# A nanobody on the strands of a DUF4402 domain

A surface of short side chains poses an awkward chemical problem. Threonine, serine, alanine and glycine offer little to wrap around, and any hydroxyl or backbone group that a binder covers needs a new partner to replace water. This site, on a DUF4402 domain-containing protein from an unclassified Oleiphilus, is largely such a surface, with some larger hydrophobic residues and glutamate among its strands and loops.

Target sequence: MKNVFKKAAIATTLVSGLGAGMAHADTFQALLQIVEPLQLTENTQMNLGQIDPSADAVTCTLAAGGARSGTGCFDAATNGVEGVIDVAGTDGLTFDITLGQSSSNGMTFVPAMIDNGEAALSLTGVTLQAAHQLTLGGTLTVDNATTAAAAAATATSIDYDVSVVYN

Starting nanobody (VHH): QVQLQESGGGLVQPGGSLRLSCAASGTTRLIINMGWYRQAPGKERELVASIIYNGVTDYAESVEGRFTISRDNVKNTLYLQMNSLKPEDTAMYYCRDELLGSWGQGTQVTVSS

All structures and binding changes here come from a computational model, and none has been observed experimentally. Numbering runs sequentially along each chain, without an antibody scheme. Every mutation is in the nanobody, and each round is compared with the parent, the best design up to that point.

## Polar contacts across the CDRs

Round 1 makes D58H, and predicted binding is much weaker. In the parent, this CDR2 aspartate lies against target V58, T59 and T71, hydrogen bonding to both the side chains and the backbone of those threonines. The histidine variant has no reliable docked structure. A bulkier, mostly neutral ring probably cannot reproduce the network of a compact carboxylate.

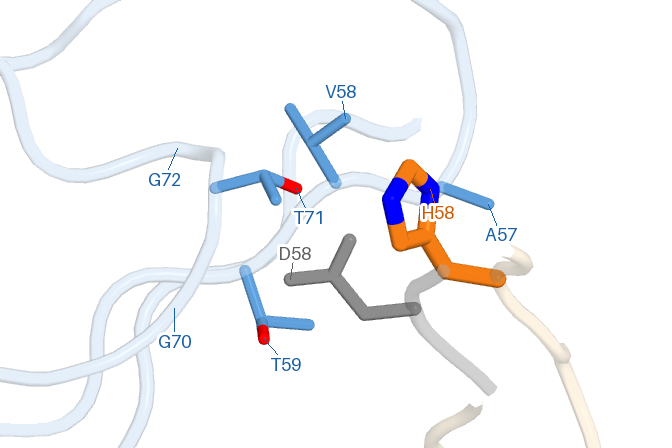
D58H beside target V58, T59 and T71, with the old side chain in gray, the new one in orange and target residues in blue. Only one of the repeated predictions is pictured each time, with dashes for its possible hydrogen bonds; only those that persist from model to model count as bonds in the text.

Round 2, T27K, gives a large predicted loss. The CDR1 threonine only grazes target E118, so lysine might seem a natural partner for that acid, but the model cannot place the variant with any certainty. So slight an original contact does not explain the result.

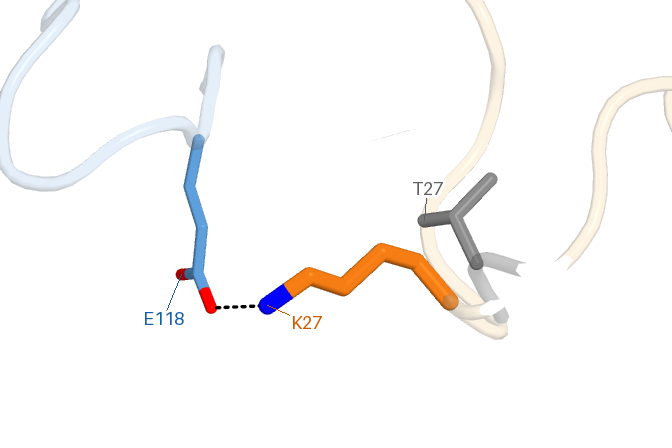
T27K near target E118.

D58N, in round 3, is a far poorer predicted binder, with no dependable binding orientation. Asparagine keeps the size of aspartate but loses the charge and swaps an acceptor oxygen for a donor. This suggests that shape alone is not enough beside target T59 and T71.

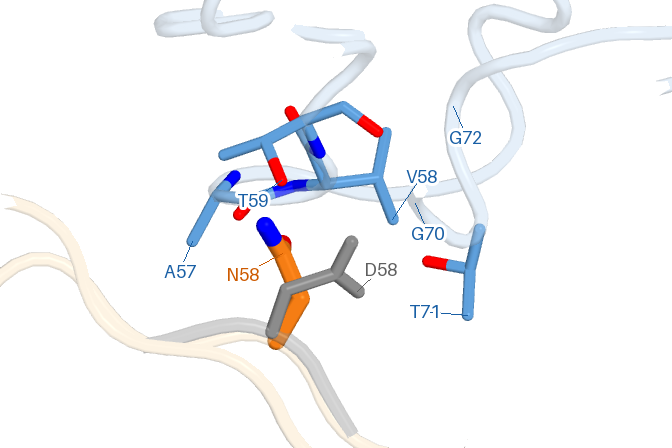
D58N overlaid on the parent's pose, near target V58, T59 and T71.

In round 4, E98Q is predicted to weaken binding sharply. The CDR3 glutamate hydrogen bonds to target S69, and with glutamine the complex becomes uncertain. An amide can still bond to serine, so the charge may matter, either for that bond or for the loop's shape.

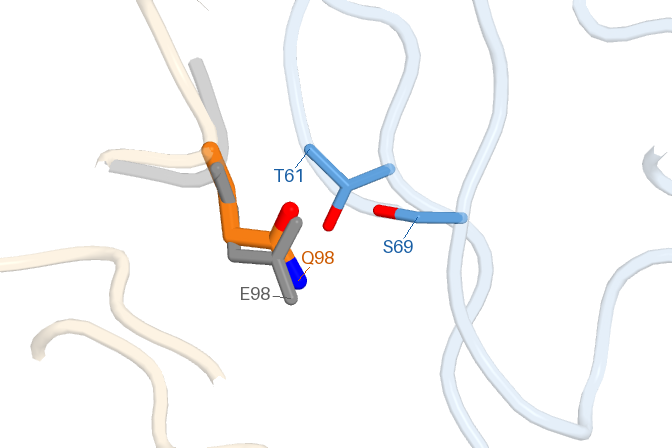
E98Q overlaid on the parent's pose, near target T61 and S69.

Round 5 combines D58Y+L99F and is predicted to bind far more weakly. Besides the aspartate network, this alters the CDR3 leucine that nestles among target T61, A112, I114, A119 and G138, and whose backbone pairs with that of target A64. No clear pose emerges, and either aromatic ring could be responsible.

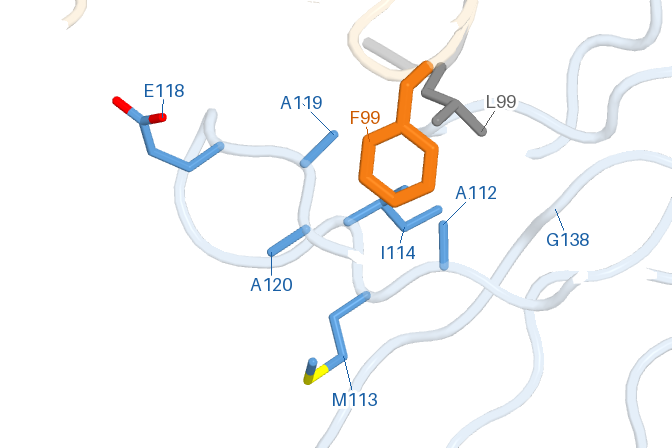
L99F overlaid on the parent's pose, near target A112, I114, A119 and G138.

## Along the CDR2 strand

V56M, in round 6, is a poorer predicted binder. The valine sits at the fringe of target A57, T59 and T141, and the methionine variant cannot be docked convincingly. A β-branched residue may support the strand better than a long, flexible one, though the contacts say little.

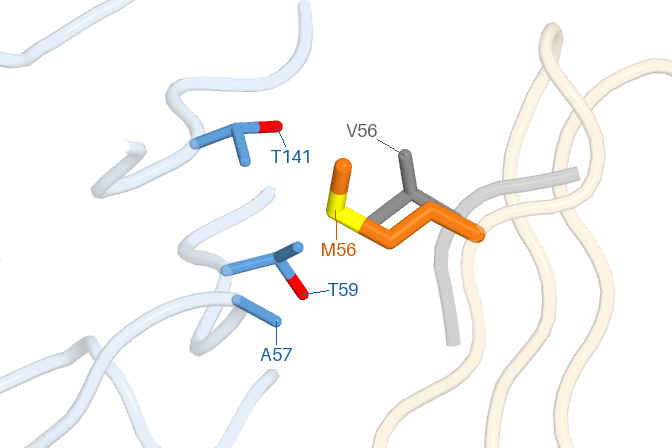
V56M near target A57, T59 and T141.

Round 7 brings T57A+Y59F, and predicted binding is much stronger. Binder position 57 just brushes target A57 both before and after, as position 59 does target T71. Elsewhere, binder V56 now rests against target T141, while binder Y53 loses contact with target V110. Each mutation removes a hydroxyl, and together they may let CDR2 settle differently, but neither can be credited alone. This design becomes the parent.

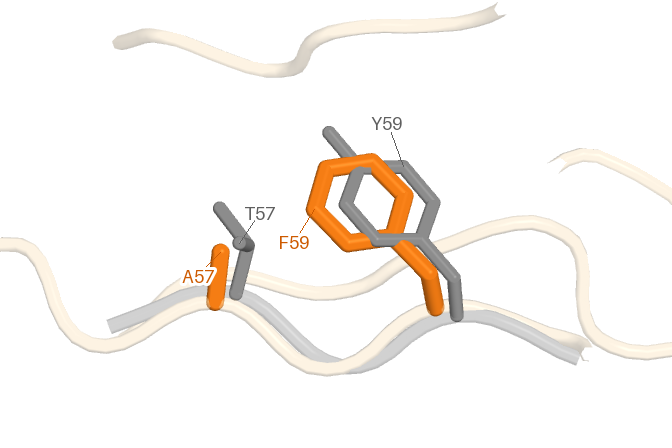
T57A+Y59F, with no target residue close enough to be drawn.

## The hydrophobic patch under CDR3

Round 8 tries L99D, for a large predicted loss. The leucine covers the mostly nonpolar patch around target A112, I114 and A119, whereas the aspartate variant finds no trustworthy pose. Burying a carboxylate there would presumably cost its hydration and return little packing.

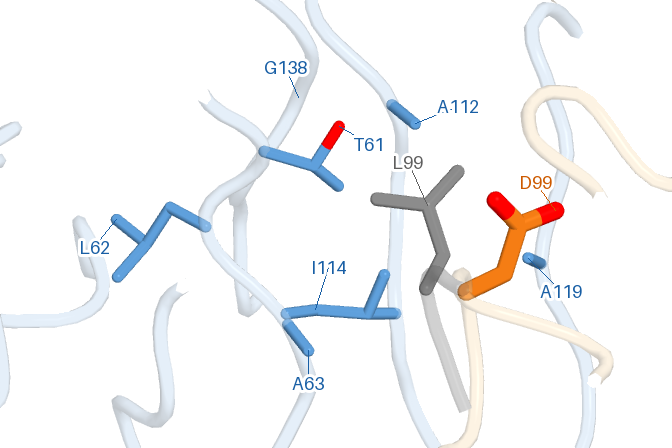
L99D overlaid on the parent's pose, near target T61, A112, I114 and A119.

With Y53F+L99F in round 9, predicted binding is much weaker. Binder F53 keeps the tyrosine's contact with target L121 and adds target V110. Binder F99 retains target A112, I114, A119 and the A64 backbone bond, but trades T61 and G138 for L62, A63, M113 and G137. Binder R29 also gains a salt bridge to target D115. Added contacts need not mean a better fit: the ring may sit awkwardly, or the lost tyrosine hydroxyl may matter.

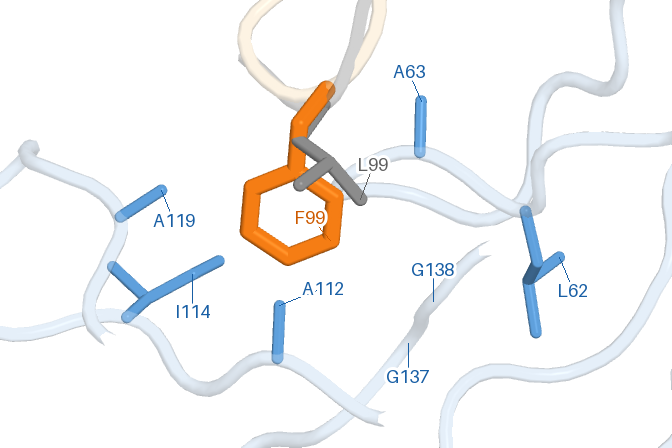
L99F near target L62, A63, A112, I114 and G137.

L30F+L99G, in round 10, is predicted to bind far more weakly, and its placement is unresolved. Binder L30 has only a glancing contact with target A119. Glycine at 99 removes the whole side chain from the hydrophobic patch and loosens the backbone, a plausible cause that cannot be separated from L30F.

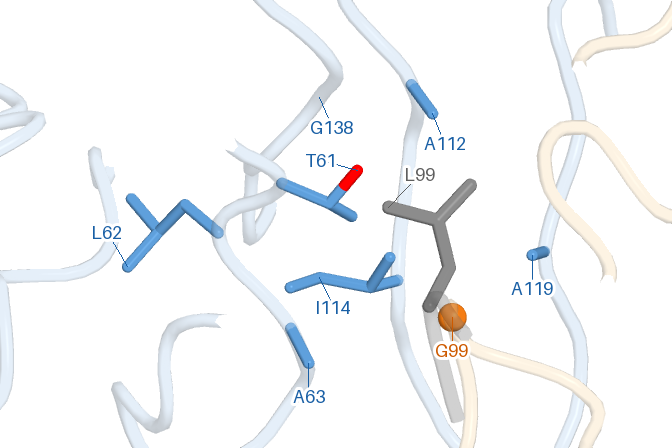
L99G overlaid on the parent's pose, near target A112, I114 and A119.

Round 11, L99F+L100P, yields a much poorer predicted binder. In the parent, L100 lies along target G117, E118 and A119, extending the contact made by binder L99. The variant has no credible pose. Proline could distort the loop next to the backbone bond with target A64, although the phenylalanine may also contribute.

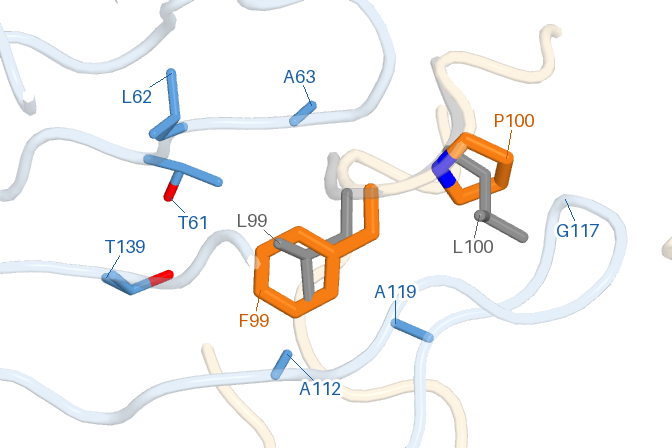
L99F+L100P near target T61, A112, G117 and A119.

## Around target T139

In round 12, N33H+D58Y is predicted to weaken binding greatly. The parent's N33, in CDR1, hydrogen bonds to target T61 and T139, so both mutations put rings where small polar groups meet threonines. The model settles on no firm arrangement, and the blame cannot be divided.

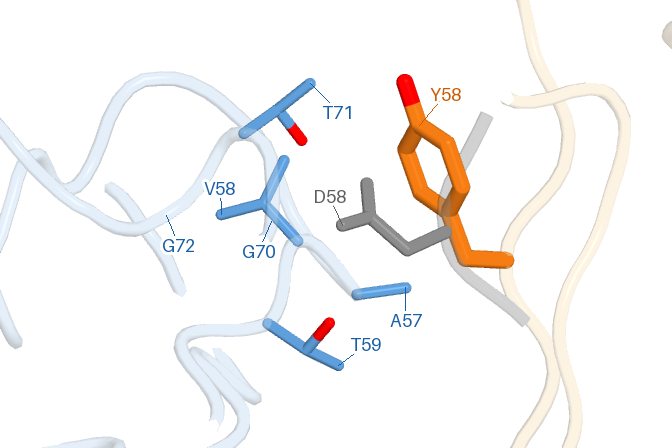
D58Y near target V58, T59 and T71.

I32M+N33Y gives a large predicted loss in round 13. Binder I32 sits against target A119, A120 and L121, next to the hydrogen bonds of binder N33, and the variant's docking is unreliable. Methionine may pack less snugly, or tyrosine may be too long for the asparagine's partners.

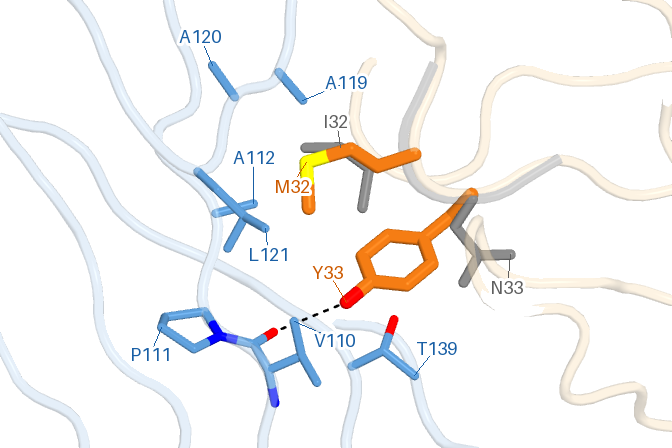
I32M+N33Y near target A119, A120, L121 and T139.

Round 14 makes I52L, which is predicted to bind more tightly. Both isomers lean on target T139, so no new partner accounts for the gain. Moving the branch one carbon outward may suit the threonine's surface better. L52 joins A57 and F59 in the new parent.

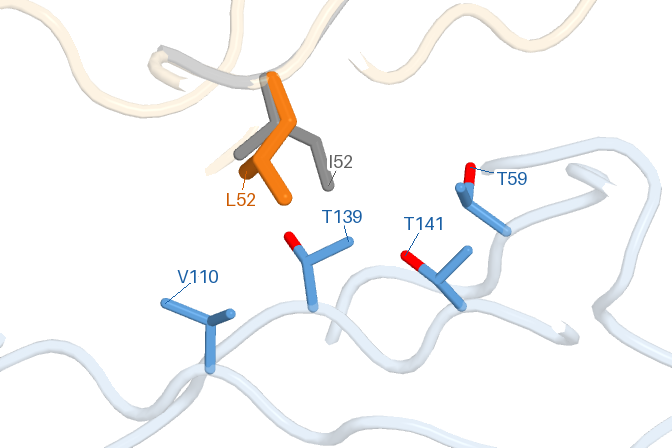
I52L near target T59, V110, T139 and T141.

## Where CDR3 and CDR2 meet the strands

Round 15 puts L99D into this parent, and predicted binding is much weaker. The leucine's packing around target A112 and I114 again gives way to an ill-defined complex, consistent with a patch that is inhospitable to charge.

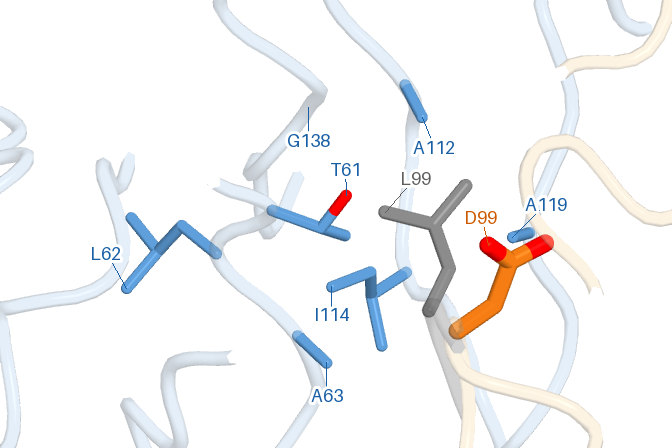
L99D near target T61, A112, I114 and A119.

G26L+L99F, in round 16, is a far poorer predicted binder. Binder position 26 makes no lasting contact as either residue, and F99 keeps all the leucine's partners, including the backbone bond to target A64. The contacts therefore offer no explanation. Crowding by the ring is possible, as is strain in CDR1 from losing glycine.

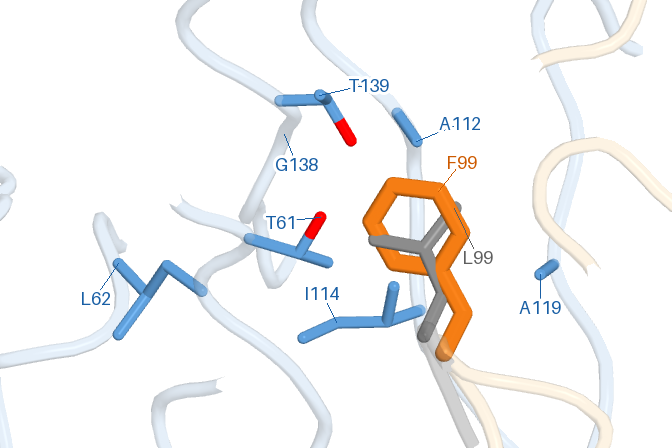
L99F near target T61, A112, I114, A119 and G138.

D58Q, in round 17, brings a large predicted loss, and the model cannot position the nanobody with confidence. Glutamine is longer than aspartate and neutral. Like histidine and asparagine, it seems unable to replace the carboxylate's bonds to target T59 and T71.

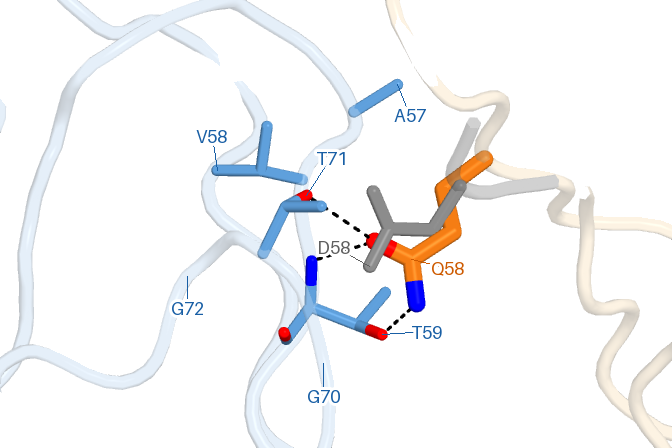
D58Q near target V58, T59 and T71.

## The interface as a whole

The best design is that of round 14, carrying I52L+T57A+Y59F. It is predicted to bind much more tightly than the starting nanobody, and its interface is modelled with confidence.

Final nanobody: QVQLQESGGGLVQPGGSLRLSCAASGTTRLIINMGWYRQAPGKERELVASILYNGVADFAESVEGRFTISRDNVKNTLYLQMNSLKPEDTAMYYCRDELLGSWGQGTQVTVSS

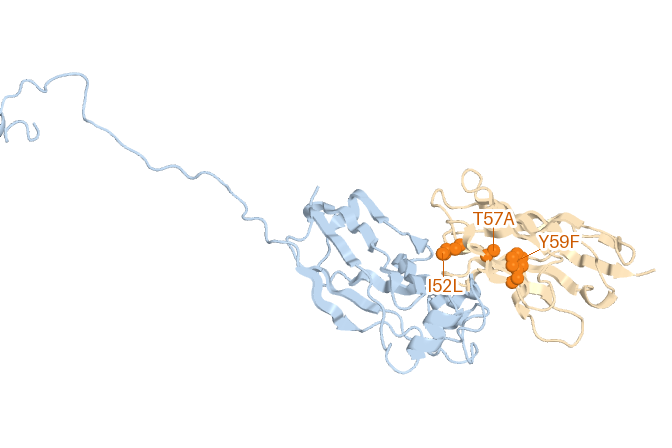
The final complex, with the target in pale blue, the binder in pale orange and side chains that differ from the start as orange spheres.

The predictions favor a binder that offers acids to the target's hydroxyls and aliphatic side chains to its nonpolar patch. The clearest preferences are aspartate at binder position 58 for target T59 and T71, glutamate at 98 for target S69, and leucine at 99 over target A112, I114 and A119. Around these, binder N33 bonds to target T61 and T139, binder I32 and L100 cover the stretch from target G117 to L121, and binder R29 pairs with target E118, though none of these is tested alone.

In CDR2, the model prefers leucine at 52 against target T139, valine at 56 against target T141, and alanine at 57 together with phenylalanine at 59. It argues against neutral replacements for either acid, aspartate at 99, lysine at 27 and methionine at 56. Phenylalanine or glycine at 99 and rings at 33 also appear only in weaker predicted binders, but always alongside another mutation. On this surface, the predicted gains come from modest changes in CDR2 that leave the main polar contacts and the CDR3 leucines in place.